User: The target is Cmr5, a type III-B CRISPR module-associated protein from Thomasclavelia: MAKKRINKFLPIAYEGIVKSELTKDDKSEEDKLTKKYQAQIASFGAAVNMGSLLSAIAFFSNKGGADVKRQELMKLIYYIIKNGEVEYNKIKNNCLFKYVNDKESGKEDVKQEVLDAAIAIKLTLNLFIEDKGDA

The starting design is a 67-residue minibinder: SPDEEKFDRLINAAGNRTGEFLSLHAQLAASSSGKERKDLQAQIAAVSKIVDEIQAIIKQELADVNN

Structure prediction before any mutation:
């Protein structure tokens, strides 16, 4: 069940990463930057466990002063759960929060869907490190 | 829209307080002093309550907009 959804999300995650700011600014340090984003997406999972889904999304939707733009991960998750059927450049930092808040009225599946998208991002970023330059 | 700006401010406030919550948990995990741990636990409880209050406000505001 969850593995099938993650597999469905993988090509969408790849497309979203290409469209996002995750890959635009520092090609010479691409592996180093990719590992930083993998750590950030793992931290999102920990934040969900320690707090709640919405609080973790709120934290990651802030601009923050870190080297990595964690709000881009929240945009990427939103892109994935919408099946890439939204224009990436139109996604605002708070889109995922509003979507999840609207759906969280008694729906456990939206939490697992968000976490599956996060897993797909983490797995797809591995492909960038291991097989750089290949889609 | 004024409603979107209010939501953005509330979401940012929840995010900032969640950051404090996570930082306090990291400090608690690293602490071995019984007094320090009790102080950190009290701070975590206070910040968690504030996060819950902000989330409740956000839910009420979205319900009002939808009605």
């Amino acid at each position: 069940m969850a593995k099938k959804r993650i597999n469905k999300f993988l090509p969408i995650a790849y497309e979203g990463i290409v469209k996002s700011e995750l890959t635009k600014d520092d090609k010479s340090e691409e592996d180093k930057l990719t590992k930083k984003y993998q750590a950030q997406i793992a931290s999102f999972g920990a934040a969900v466990n320690m707090g709640s889904l919405l609080s973790a999304i709120a934290f990651f939707s802030n601009k923050g002063g870190a080297d990595v733009k964690r709000q881009e991960l929240m945009k990427l998750i939103y892109y994935i759960i919408k099946n890439g059927e939204v224009e990436y450049n139109k996604i605002k930092n708070n889109c995922l929060f509003k979507y999840v808040n609207d759906k969280e009225s008694g729906k456990e599946d939206v939490k697992q869907e968000v976490l599956d998208a996060a897993i797909a991002i983490k797995l797809t970023l591995n492909l960038f490190i291991e097989d750089k330059g290949d889609a | 829209s004024p409603d979107e700006e209010k939501f953005d401010r509330l979401i940012n406030a929840a995010g900032n307080r969640t950051g404090e919550f996570l930082s306090l948990h990291a400090q608690l995990a690293a602490s071995s002093s019984g007094k320090e741990r009790k102080d950190l636990q009290a701070q975590i409880a206070a910040v968690s309550k504030i996060v819950d209050e902000i989330q409740a406000i956000i839910k009420q505001e979205l319900a009002d907009v939808n009605n």

Where do they meet?

Advisor: On a mostly helical patch of the target. Binder helix 1 lays I11, T18, F21, L22 and H25 across target A47, M50, G51, S55, A58, F59, N94 and F97. Binder D8 and N16 hydrogen-bond to target loop residues N94 and N62, respectively, while I58 in binder helix 2 rests against target F97. All structures and changes in binding here come from computation, not measurement. Each mutant is compared with the baseline, meaning the best design so far.

User: Where does the T18S mutant land relative to the baseline?

Advisor: Below it, by prediction. Binder T18 sits against target S55 and F59, and the mutant has no reliable placement. Serine keeps the hydroxyl but lacks the methyl group, which suggests that threonine's shape matters here.

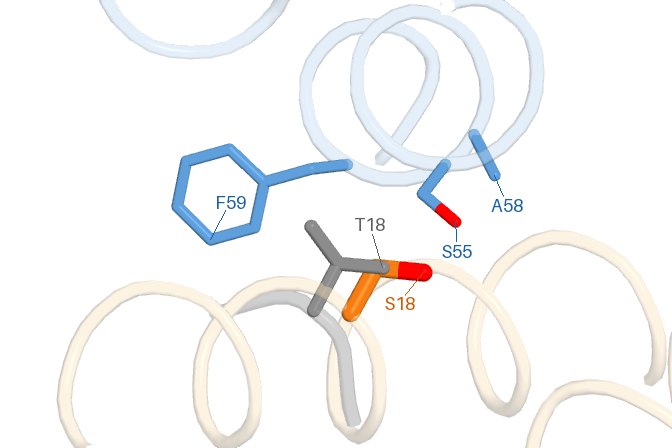
Close-up of T18S, with the old side chain in gray, the new one in orange, and target S55, A58 and F59 in blue. Dashes in these pictures mark polar contacts in a single prediction; a bond that most other predictions lack is treated as absent in the text.

User: What is the expected affinity change for H25M?

Advisor: A decrease. Binder H25 lies against target M50, and with methionine the binding arrangement becomes uncertain. A flexible chain may cover that residue less well than a compact ring.

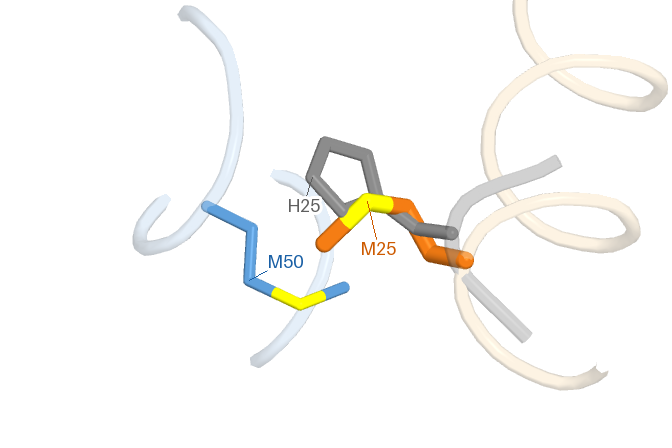
H25M beside target M50.

User: What does E4P do to affinity for the target?

Advisor: It is predicted to reduce it. E4, early in binder helix 1, only grazes target K92 and K98, so its contacts explain little, and the mutant's are uncertain. Proline might disturb the start of the helix.

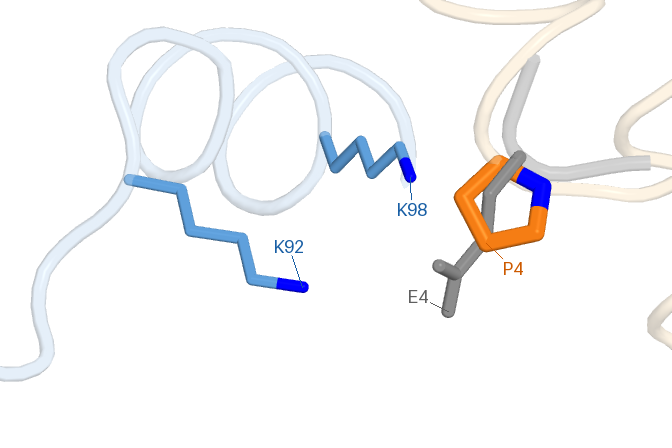
E4P laid onto the baseline's pose, with target K92 and K98.

User: Is L22D a stronger binder than the baseline?

Advisor: No, it is predicted to be weaker. Binder L22 nestles against target A47 and F59, whereas the mutant yields no dependable complex. Burying a charge against these nonpolar side chains is probably costly.

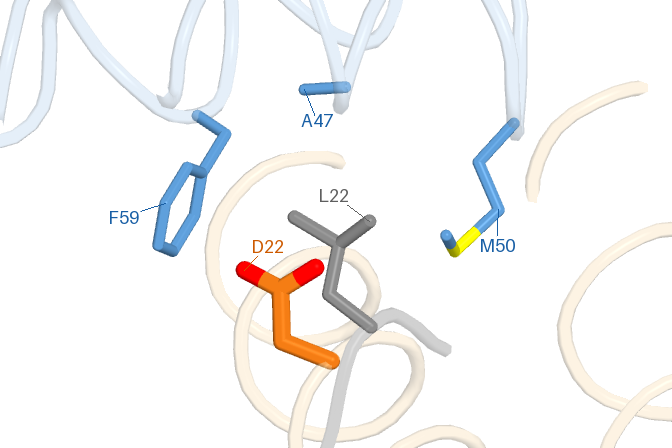
L22D overlaid on the baseline's pose, with target A47, M50 and F59.

User: Where does N16G land?

Advisor: Below the baseline in the predictions. Glycine cannot make the side-chain hydrogen bond that binder N16 offers target N62, and it may also loosen the helix. How the mutant would sit is unclear.

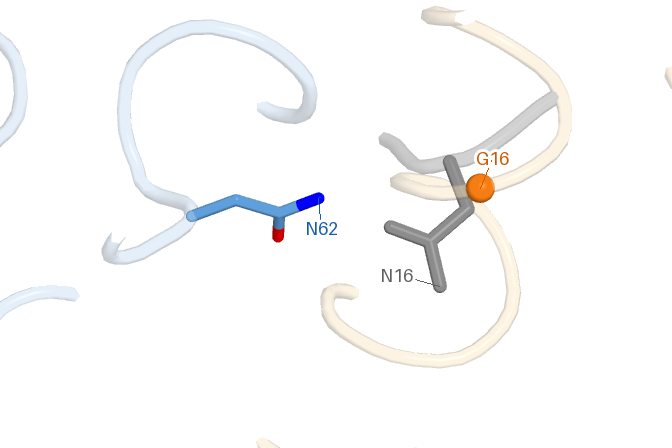
N16G superimposed on the baseline's pose, near target N62.

User: What change in affinity is expected for F21L?

Advisor: A drop. Binder F21 covers target M50 and G51, and the leucine version cannot be placed with confidence. Glycine leaves the target backbone accessible, and a flat ring plausibly fits there better than a branched chain.

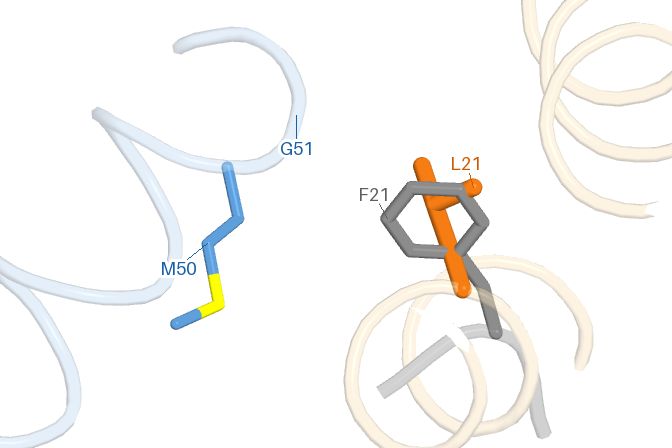
F21L with target M50 and G51.

User: What does L22V do to affinity?

Advisor: It lowers the computed affinity, leaving the binding geometry unsettled. Valine is still hydrophobic but shorter, so it may not reach target A47 and F59 as leucine does. It is also less suited to a helix.

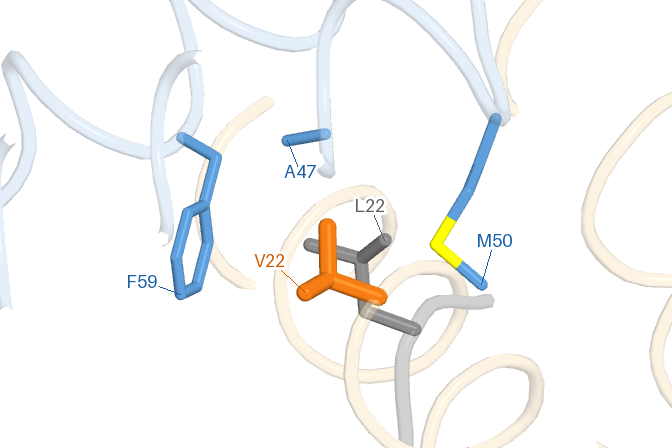
L22V with target A47, M50 and F59.

User: Does I11N bind more strongly than the baseline?

Advisor: No, more weakly, as modelled. Binder I11 fits among target A58, N94 and F97. No trustworthy arrangement emerges for asparagine, whose polar amide is probably a poor match for that largely nonpolar spot.

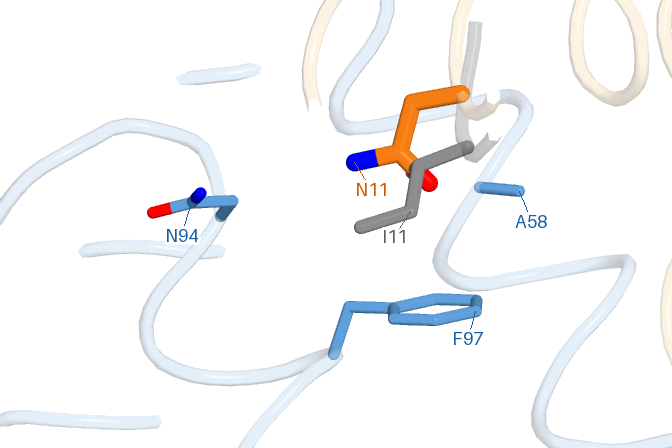
I11N with target A58, N94 and F97.

User: Where does L22K fall relative to the baseline?

Advisor: Below it in predicted binding, with no clear placement to replace leucine's contacts with target A47 and F59. Together with aspartate and valine, lysine suggests that this position needs both leucine's reach and its nonpolar character.

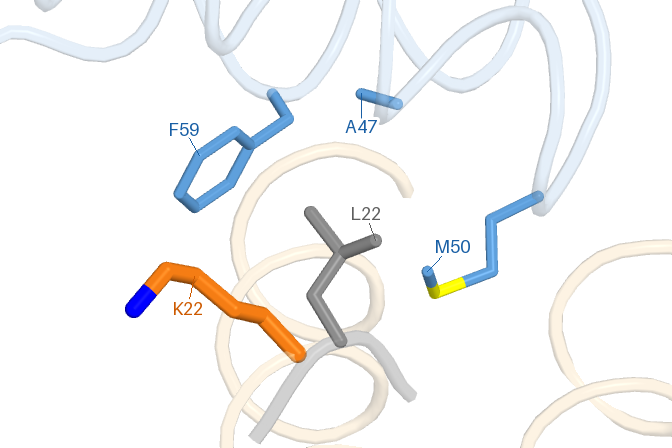
L22K laid onto the baseline's pose, with target A47, M50 and F59.

User: What is the expected affinity change for G15T?

Advisor: A decrease. G15, in binder helix 1, lightly brushes target A58, F59 and N62. A branched side chain might crowd this close approach, though the mutant's structure is too uncertain to show a clash.

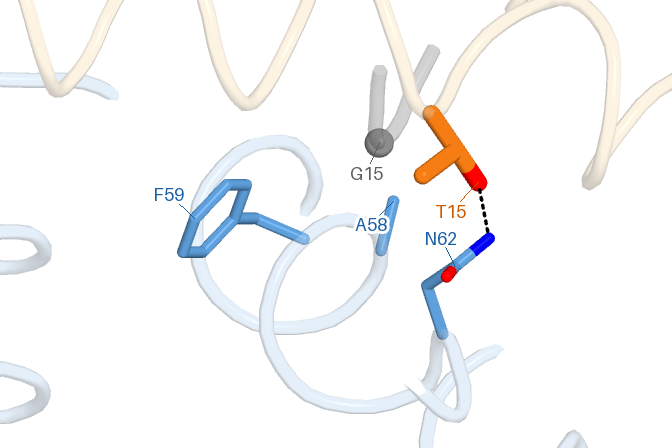
G15T near target A58, F59 and N62.

User: How does H25Y affect affinity?

Advisor: It is expected to weaken it, and the contact with target M50 can no longer be established. Since tyrosine and methionine both fall short, histidine's particular size or polarity may be what suits this position.

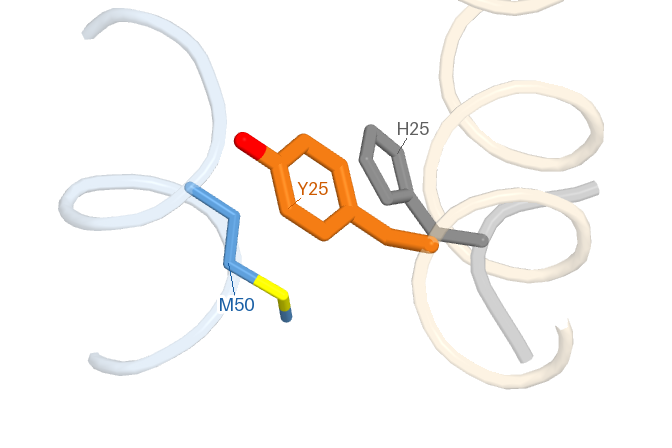
H25Y beside target M50.

User: Is T18L a stronger binder than the baseline?

Advisor: No, the prediction is weaker binding, without a well-defined complex. Leucine may be too bulky where threonine meets target S55 and F59. With serine also worse, a close steric fit seems likely.

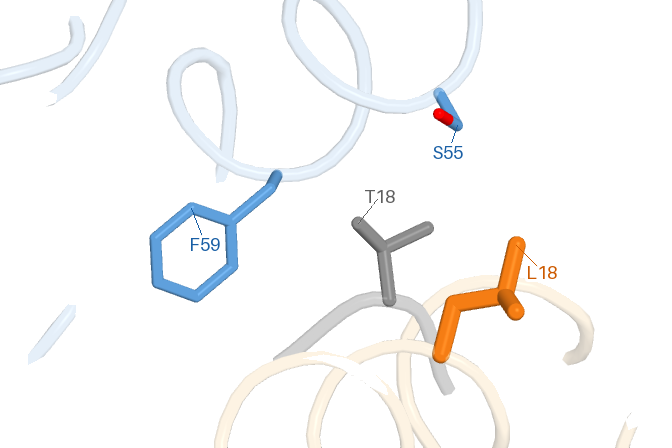
T18L overlaid on the baseline's pose, with target S55 and F59.

User: Where does F21W rank?

Advisor: Below the baseline, as computed. Phenylalanine's packing against target M50 and G51 gives way to an uncertain arrangement. Neither a larger ring system nor leucine matches it, so the surface appears to prefer a single aromatic ring.

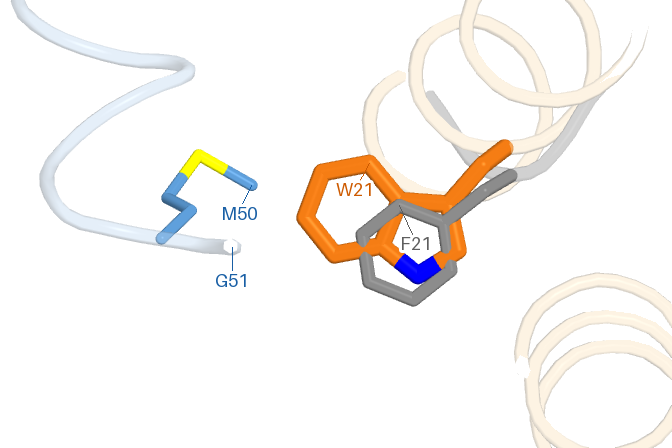
F21W with target M50 and G51.

User: What affinity change is expected for N12S?

Advisor: A large increase. N12, in binder helix 1, hardly reaches target N62, but S12 hydrogen-bonds to it, with both side-chain and backbone bonding. Binder D8 also gains a salt bridge to target K98. The shorter side chain probably lets the helix settle against the target loop. N12S becomes the baseline.

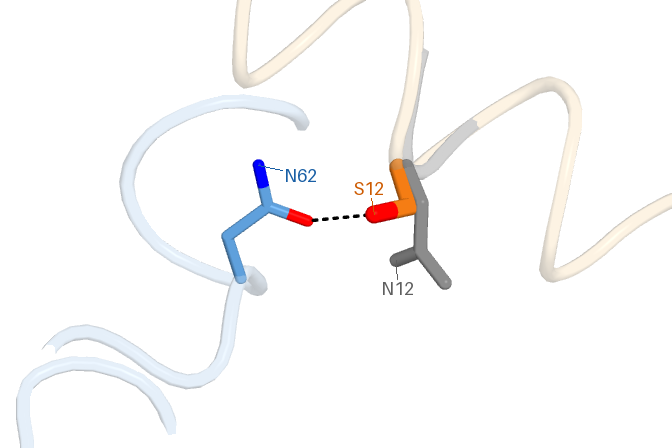
N12S beside target N62.

User: What does adding D8A do to affinity?

Advisor: It sharply reduces the predicted affinity. Binder D8 hydrogen-bonds to target N94 and pairs with the positive charge of target K98, whereas alanine merely skims N94. Binder F7 now leans on target K98, but that apparently cannot replace the polar interactions. D8 stays.

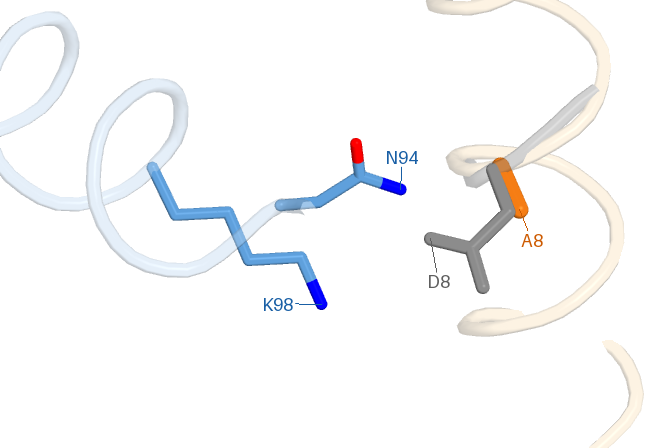
D8A with target N94 and K98.

User: Is the F7L mutant a stronger binder than the baseline?

Advisor: Yes, it is predicted to be stronger. F7, in binder helix 1, makes only glancing contact with target K98, while L7 packs against it. Leucine may fit the hydrocarbon stretch of lysine better than a rigid ring does. The baseline is now N12S+F7L.

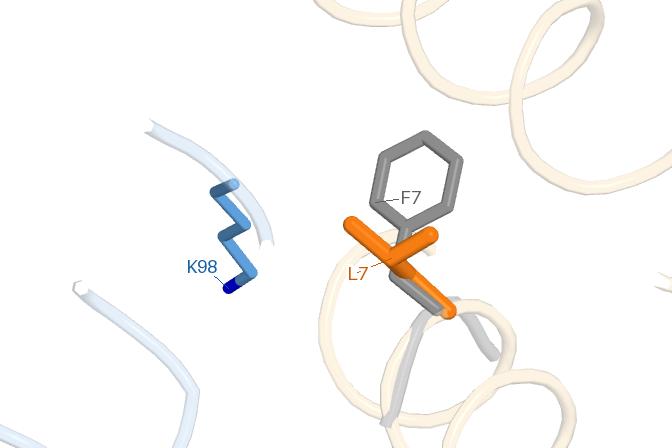
F7L beside target K98.

User: Where does V51H land relative to that baseline?

Advisor: Below it, by prediction. V51, in binder helix 2, scarcely meets target S55, and histidine makes fuller contact. Binder E4 gains a hydrogen bond to target N94 and a salt bridge to target K98, and binder T18 hydrogen-bonds to the backbone of target S55. However, binder D8 loses its salt bridge to target K98, and binder I11 its packing against target N94. Those losses may outweigh the gains, though the contacts alone do not settle it. V51 stays.

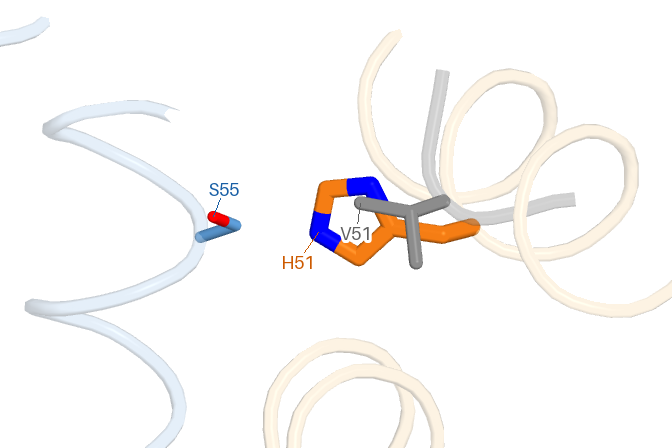
V51H beside target S55.

User: What is the expected affinity change for T18D?

Advisor: A large decrease, with no credible placement of the mutant. Aspartate brings a charge to where threonine fits against target S55 and F59, and shedding its water there is probably expensive. Like serine and leucine, it also lacks threonine's shape. The baseline keeps T18.

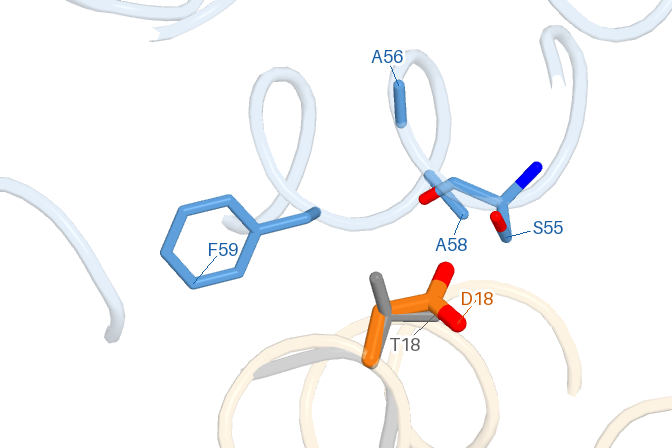
T18D laid onto the baseline's pose, with target S55, A56, A58 and F59.

User: What does Q55L do to affinity?

Advisor: It raises the modelled affinity. Q55, in binder helix 2, only brushes target S52, L54 and S55, whereas leucine settles against target L54 and F97. Replacing a polar amide with a hydrocarbon likely extends the hydrophobic contact beside binder I58. The substitution is carried forward.

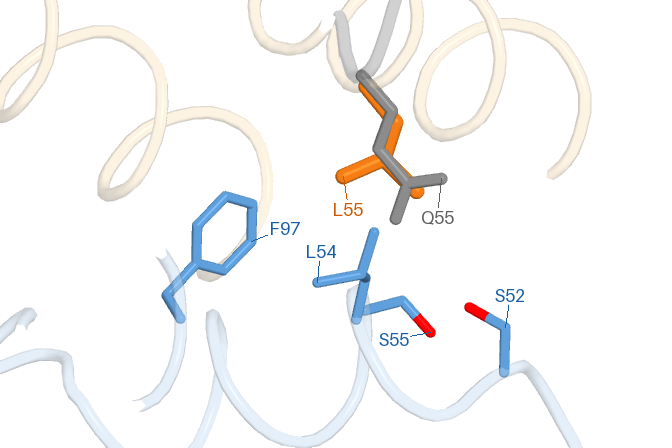
Q55L with target S52, L54, S55 and F97.

User: Which design ranks best overall?

Advisor: F7L+N12S+Q55L, which is predicted to bind far better than the start and has a confidently modelled interface. Its sequence is: SPDEEKLDRLISAAGNRTGEFLSLHAQLAASSSGKERKDLQAQIAAVSKIVDEILAIIKQELADVNN

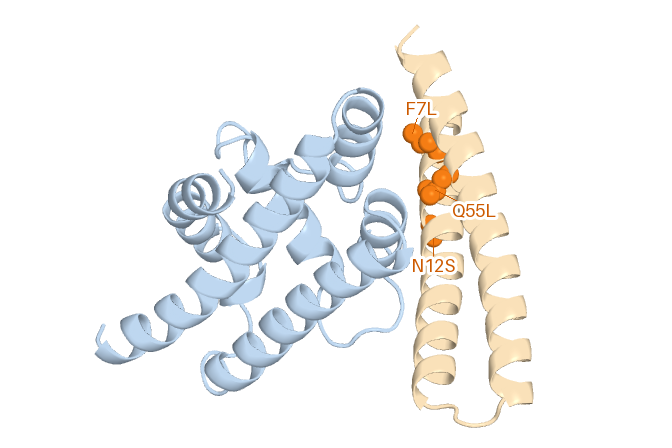
The whole final complex, with the target in pale blue, the binder in pale orange and the side chains of F7L+N12S+Q55L as orange spheres.

User: What does this target want from a binder?

Advisor: The predictions favor a closely fitted, largely nonpolar face with well-placed polar groups alongside it. Binder helix 1 carries most of the interface. Its polar contacts are an aspartate at 8 for target N94 and K98, and a small serine at 12 plus an asparagine at 16 for target N62.

For packing, they favor leucine at 7 against target K98, isoleucine at 11 against target A58 and F97, and threonine at 18 and leucine at 22 around target F59. Phenylalanine at 21 and histidine at 25 cover target M50. On helix 2, hydrophobic L55 and I58 share target F97, with L55 also reaching target L54, while binder L62 rests on target N101. Binder positions 58 and 62 are not varied, so their preferences remain open.

The predictions disfavor charge at binder positions 18 and 22, a polar amide at 11, and stripping the polar groups from 8 or 16. They also disfavor proline at 4, threonine in place of glycine at 15, and histidine at 51, despite the new contacts that histidine brings. At 18, 21, 22 and 25, every replacement tried ranks lower, even conservative ones, which suggests that side-chain size and shape matter here as well as hydrophobicity.